User: A lysine amid the charged side chains of a helix sits between the heavy and light chains of my antibody Fv. It belongs to the target, bacterial holo-[acyl-carrier-protein] synthase.

Target: MSKIIGVGTDIVEVGRVLKSCEKHSFLNKYYTEAERELIKRRKSCAATNFAGKEAVAKAFGTGFLNCMPEDIEILRDEKGKPYVNLSEKAEKIVKEKGITKIHISLSDTDKLAMAYAVAEGD

Starting Fv: VH: EVQLVQSGAEVKKPGSSVKVSCKASGGALSKYTISWVRQAPGQGLEWMGVIITSYGYLNYAQKFQGRVTITADESTSTAYMELSSLRSEDTAVYYCAREDLDDPEKVYWGQGTLVTVSS VL: NFMLTQPHSVSESPGKTVTISCTRSSGRISAYWVQWYQQRPGSAPTTVIYEDSQRPSGVPDRFSGSIDSSSNSASLTISGLKTEDEADYYCQSGGTGNQYGVFGGGTKLTVL

This is the structural model for those sequences.
Amino acid sequence: MSKIIGVGTDIVEVGRVLKSCEKHSFLNKYYTEAERELIKRRKSCAATNFAGKEAVAKAFGTGFLNCMPEDIEILRDEKGKPYVNLSEKAEKIVKEKGITKIHISLSDTDKLAMAYAVAEGD
Amino acid sequence: EVQLVQSGAEVKKPGSSVKVSCKASGGALSKYTISWVRQAPGQGLEWMGVIITSYGYLNYAQKFQGRVTITADESTSTAYMELSSLRSEDTAVYYCAREDLDDPEKVYWGQGTLVTVSS
Amino acid sequence: NFMLTQPHSVSESPGKTVTISCTRSSGRISAYWVQWYQQRPGSAPTTVIYEDSQRPSGVPDRFSGSIDSSSNSASLTISGLKTEDEADYYCQSGGTGNQYGVFGGGTKLTVL
Repeated sequence: MSKIIGVGTDIVEVGRVLKSCEKHSFLNKYYTEAERELIKRRKSCAATNFAGKEAVAKAFGTGFLNCMPEDIEILRDEKGKPYVNLSEKAEKIVKEKGITKIHISLSDTDKLAMAYAVAEGD
Repeated sequence: EVQLVQSGAEVKKPGSSVKVSCKASGGALSKYTISWVRQAPGQGLEWMGVIITSYGYLNYAQKFQGRVTITADESTSTAYMELSSLRSEDTAVYYCAREDLDDPEKVYWGQGTLVTVSS
Repeated sequence: NFMLTQPHSVSESPGKTVTISCTRSSGRISAYWVQWYQQRPGSAPTTVIYEDSQRPSGVPDRFSGSIDSSSNSASLTISGLKTEDEADYYCQSGGTGNQYGVFGGGTKLTVL
């Protein structure tokens, strides 16, 4: 029987995230190369992925204390469904906390982006 | 300084194929988006397709599906666009354009390749 | 599938301001990047605006780009118009798949 280890949510202003992305140093530091590819095709993903990383970090219960935003990669499958890939460093952290699966949901308007994350364990 | 050098002008008969090359000076293609764009005489720009070799991403405009093939050879820093079953309406200047994933302000265009389709 | 619609032509006197619109037929224009290209006769296009409103190095600050979500459109504004600005201007925006880099129909700017 699975159990919820943590939940996290985040809401950000789309304009603020996109303004930060005007600085390429921020974009390169905060997002993985695969995420930057996604954002090049669809700029709204910068804001929803930003919120998603924050929500996932909150679901871990640690924020970004022991990992960086680039350690939490958020992509889309062929049907457009978001999913989370973790770096090797982040995988170790979540296994120590008993987390076996991370669920994520993203939503946005022209002005706001929102994410909801659920960390599940056995 | 990046330069994109395309292959020379070609005259083709209807029903044949053309393969246009686009070589980047001194650079690898692995982080770049290569688009192919054409412009018929007196007309606007028309996007044909895109390749991003580092991610295996490849897509074509619906109009060219089944007739266009875009490839890249990273060892020679050269991209290719092949258009088959040529018609007179395919007479155009064909451009390659390269975008740097990490520096989007740096979009480079090739000089263009005139392809004339006539009998 | 979507289209980007631009006026066929615009004209204005030197020193004045012109605005060229680019209206997206479906999907939110605010969800995708918009680029603007300038093309002079016989030349390849060059970028004057990328990522909605950013200017490449060497493009004067009298060129500006904007997005209007309510009209689902982008605009290129050229202030202090110069005769050298006479060219064709294309907007480009995209999506995924077979609509990665759609162009507008183009606008001929005449400076009189």

Expert: That is K40, which forms a salt bridge with H:E99 and rests against L:W33. H: and L: mark the heavy and light chains, target residues have no prefix, and numbering is sequential along each chain. All structures and binding effects here are computed rather than measured, and may be mistaken. Each step is compared with the parent, the best design so far.

User: H:Y55 in CDR-H2 lies against E33, A34 and E37 and hydrogen-bonds to the E33 backbone. What is the expected affinity change for H:Y55L?

Expert: An increase, so the substitution enters the parent. Leucine gives up the hydrogen bond but touches the same residues. A smaller aliphatic side chain probably fits this helix surface better.

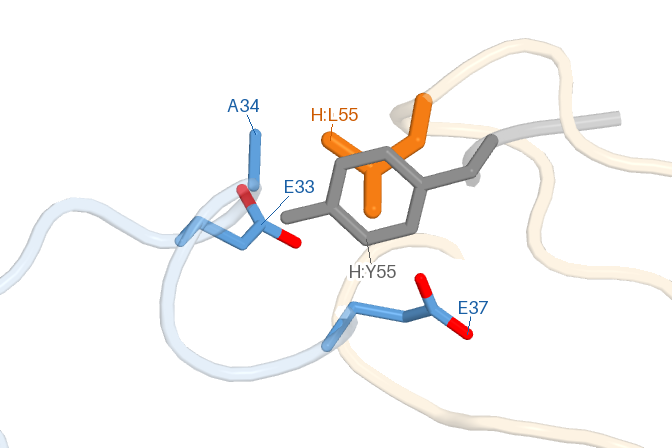
H:Y55L beside E33, A34 and E37, with the old side chain gray, the new one orange and target residues blue. Each close-up shows one of several predicted models, with close polar atoms joined by dashes; the description keeps to bonds found in a majority of the models.

User: L:Y32 in CDR-L1 leans on R42. What's the verdict on L:Y32F?

Expert: Neutral: predicted binding is about unchanged, and the parent stays. Phenylalanine still meets R42, suggesting that the hydroxyl is dispensable. A close approach between the positive charges of L:R28 and R42 also disappears, without evident benefit.

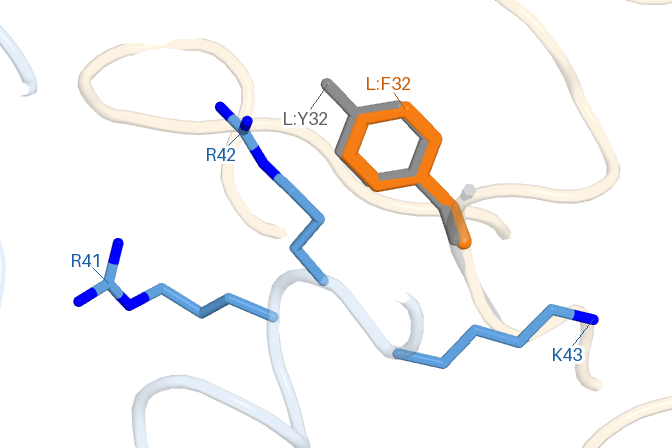
L:Y32F with R41, R42 and K43.

User: Consider L:Y32L, at that same contact with R42. Does it raise, lower or preserve binding?

Expert: It lowers predicted binding sharply, so tyrosine stays. The variant cannot be placed reliably on the target, leaving its contacts unknown. Since phenylalanine is tolerated, the likely requirement is a flat aromatic ring against the arginine.

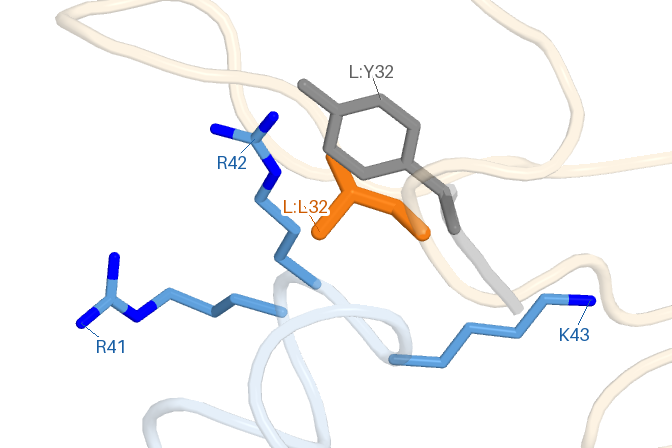
L:Y32L laid onto the parent's pose, with R41, R42 and K43.

User: H:D102 in CDR-H3 forms a salt bridge with R36. True or false: H:D102F would outperform the parent.

Expert: False, it is predicted to underperform and is dropped. Phenylalanine lies against R36, and its backbone hydrogen-bonds to the target's H24, but these contacts apparently cannot replace the charge pairing.

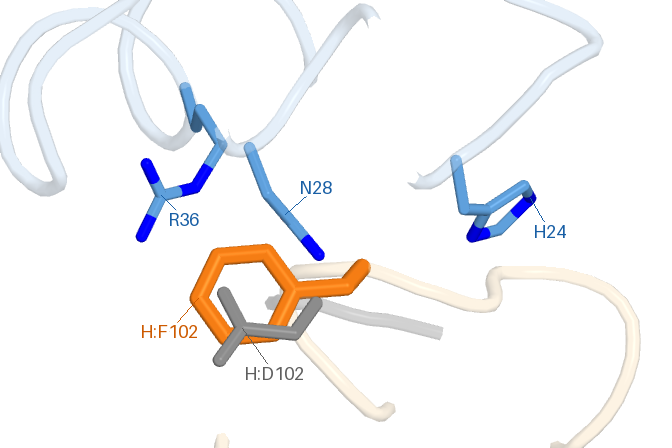
H:D102F with target residues H24, N28 and R36.

User: L:G94 in CDR-L3 only grazes R41. How does binding shift, if at all, with L:G94N?

Expert: It shifts upward in the prediction, and the substitution is kept. Asparagine reaches R41 and hydrogen-bonds to its backbone, plausibly using space that glycine leaves empty. Elsewhere, L:S69 gains a hydrogen bond to D110 and L:R28 no longer crowds R42, which may contribute.

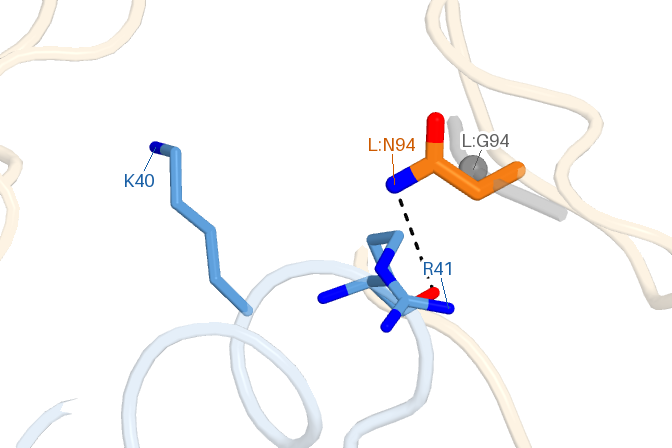
L:G94N with K40 and R41.

User: H:Y57 in CDR-H2 makes only glancing contact with E37 and R41. What affinity change is expected for H:Y57I?

Expert: None to speak of, so the parent stands. Isoleucine settles against E37, but that contact alone seems to add little.

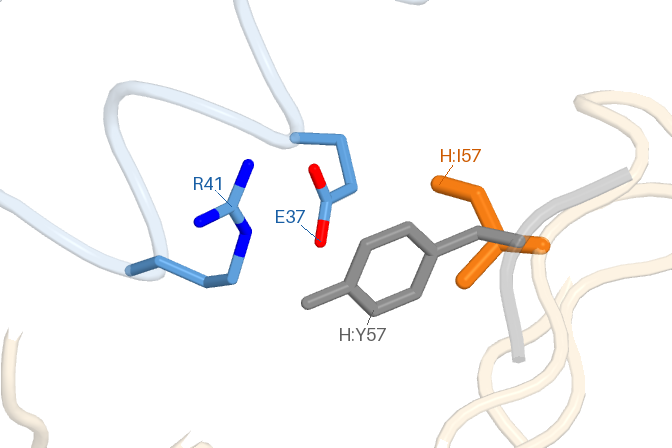
H:Y57I with E37 and R41.

User: H:L101 in CDR-H3 rests on E37. What's the verdict on H:L101V?

Expert: Neutral, with similar predicted binding, and leucine remains. Valine touches R36, E37 and K40. Either aliphatic residue can probably cover the carbon stems of these charged side chains.

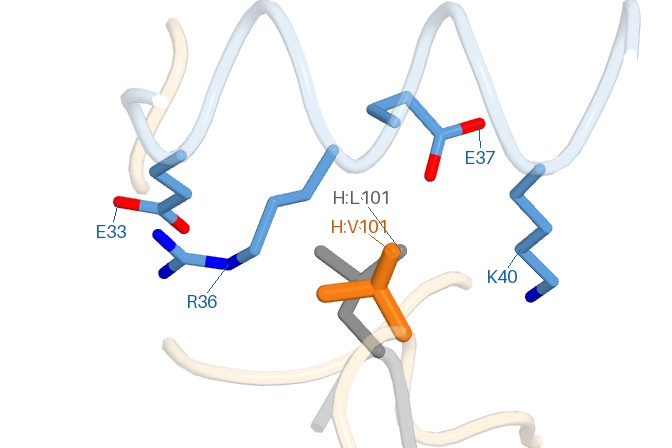
H:L101V with E33, R36, E37 and K40.

User: H:K31 in CDR-H1 has no lasting contact with the target. Does H:K31R raise, lower or preserve binding?

Expert: It preserves modelled binding and is not adopted. Arginine keeps the positive charge and likewise finds no stable partner, which may explain the tie. The bond from L:S69 to D110 is lost at no apparent cost.

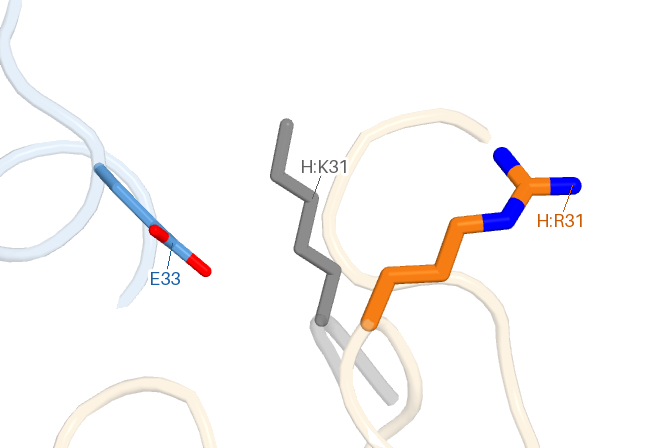
H:K31R with E33.

User: True or false: H:K31Y, replacing that same unengaged lysine, would outperform the parent.

Expert: False, it is expected to underperform, so lysine stays. Tyrosine makes no consistent contact either, so the contacts do not explain the drop. Since arginine ties, positive charge might help at a distance from the acidic E33.

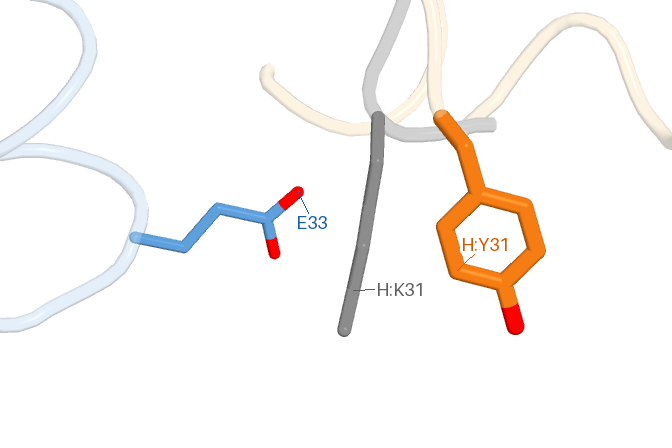
H:K31Y with E33.

User: H:Y57 still skims E37 and R41, while L:Q54 in CDR-L2 hardly reaches E22. How does binding shift with H:Y57I/L:Q54K?

Expert: Predicted binding shifts upward, and both substitutions join the parent. H:I57 sits against E37, H:L101 gains contact with R36, and L:K54 remains at the fringe of E22. H:Y57I alone ties with the same parent, which points to the lysine or to the combination. Longer-range attraction to E22 is a plausible reason.

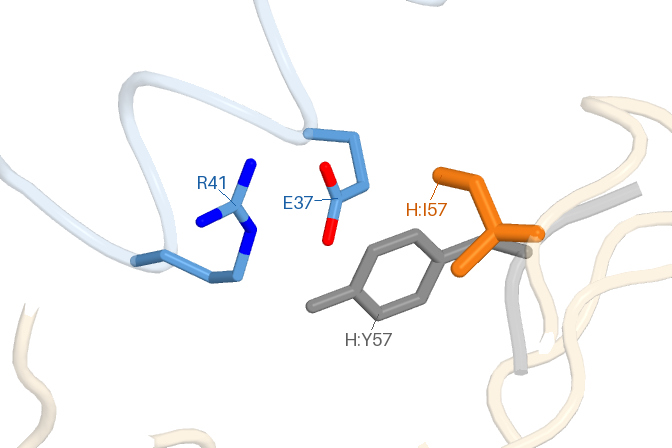
H:Y57I with E37 and R41.

User: H:L55 covers E33, A34 and E37. The framework residue L:W33 lies against K40 and K43 and hydrogen-bonds to the I39 backbone. What is the expected affinity change for H:L55Y/L:W33Q?

Expert: A large decrease, and neither is kept. H:Y55 touches only A34, and L:Q33 only K43. H:L101 loses R36 and K40, and L:S30 loses its backbone bond to K43, although backbone bonds appear from H:D100 to K40 and from L:A31 to S44. Removing the broad tryptophan ring probably loosens the center of the interface. However, the pair also reverses a favorable substitution, so the loss cannot be assigned to L:W33Q alone.

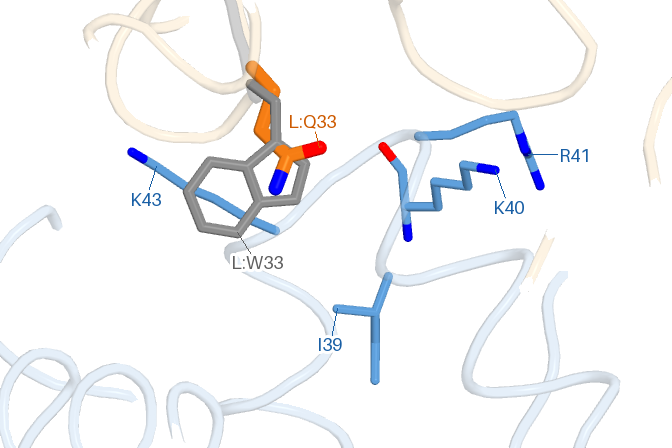
L:W33Q with I39, K40, R41 and K43.

User: L:G97 in CDR-L3 just brushes E78. What's the verdict on L:G97N?

Expert: Neutral. Computed binding is much the same, and glycine stays. Asparagine also scarcely meets E78, so this position seems peripheral.

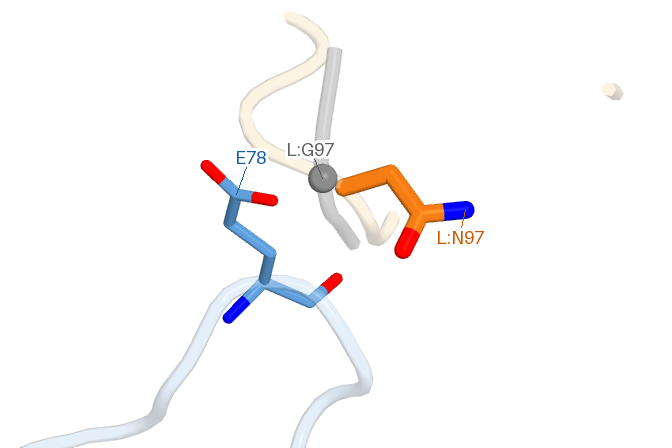
L:G97N with E78.

User: L:S30 in CDR-L1 hydrogen-bonds to D110 and makes a backbone bond with K43, while L:W33 engages I39, K40 and K43. Does L:S30R/L:W33Y raise, lower or preserve binding?

Expert: It preserves predicted binding, leaving the parent in place. Arginine rests against D110, and tyrosine still covers K40 and K43. The hydrogen bonds at both positions vanish, as does one from H:S54 to E33. An aromatic ring may be enough at L:33, or arginine near an acidic patch may offset a loss. The pair does not separate these possibilities.

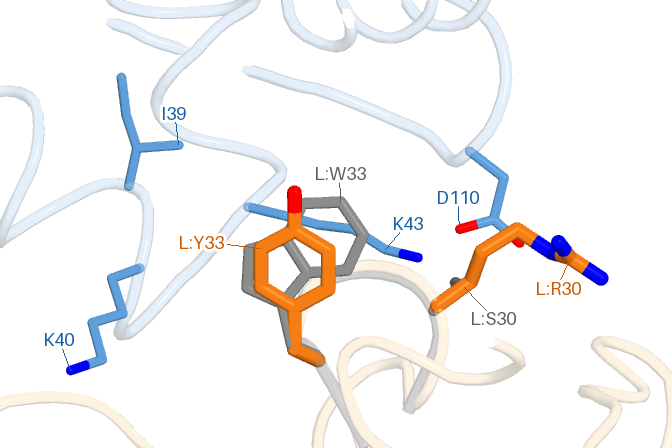
L:S30R/L:W33Y with I39, K40, K43 and D110.

User: H:K31 still lacks a stable target contact. True or false: H:K31Y would outperform the parent now that it carries H:Y57I/L:Q54K.

Expert: False, it is again predicted to underperform and is left out. Tyrosine remains unengaged, while H:L101 loses R36 and K40 and H:D100 gains a backbone bond to K40. The cause may be indirect, through the lost charge or a shift in CDR-H3.

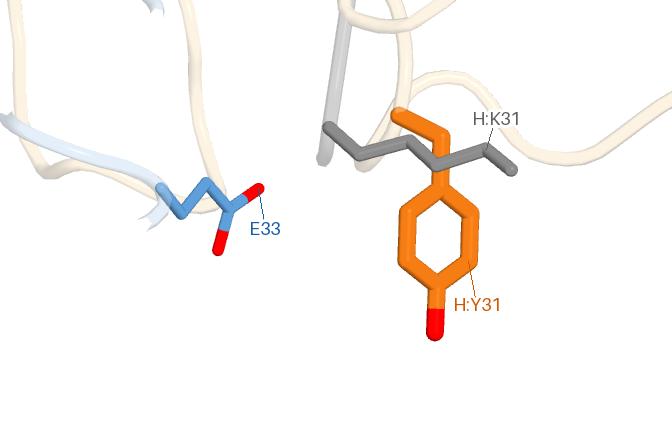
H:K31Y with E33.

User: Which design is best overall?

Expert: The one carrying H:Y55L/H:Y57I/L:Q54K/L:G94N. It is predicted to bind far better than the start, and its interface is modelled with confidence.

Final Fv: VH: EVQLVQSGAEVKKPGSSVKVSCKASGGALSKYTISWVRQAPGQGLEWMGVIITSLGILNYAQKFQGRVTITADESTSTAYMELSSLRSEDTAVYYCAREDLDDPEKVYWGQGTLVTVSS VL: NFMLTQPHSVSESPGKTVTISCTRSSGRISAYWVQWYQQRPGSAPTTVIYEDSKRPSGVPDRFSGSIDSSSNSASLTISGLKTEDEADYYCQSNGTGNQYGVFGGGTKLTVL

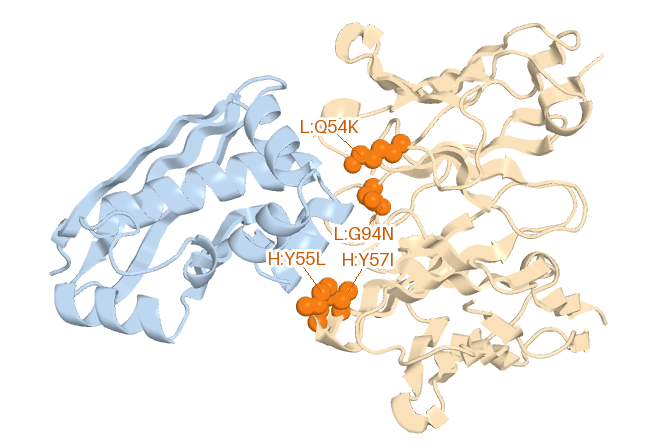
The whole final complex, with the target pale blue, the binder pale orange and side chains that differ from the start as orange spheres.

User: What does this target want from a binder?

Expert: The predictions favor nonpolar side chains against the stems of its charged residues, with opposite charges at their tips. Along the helix from E33 to K40, that means aliphatic residues at H:52, H:55 and H:101, with leucine preferred over tyrosine at H:55. Isoleucine at H:57 is favored in company with lysine at L:54.

On the light chain, they favor aromatic rings at L:32 against R42 and at L:33 against K40 and K43, plus asparagine at L:94, which joins L:Y100 in holding R41. The best model pairs H:E99 with K40, L:D52 with K43, and L:R28 with D108 and D110.

They argue against leucine at L:32, phenylalanine in place of H:D102, and the H:L55Y/L:W33Q pair. At H:31, they favor lysine or arginine over tyrosine, even without a steady contact.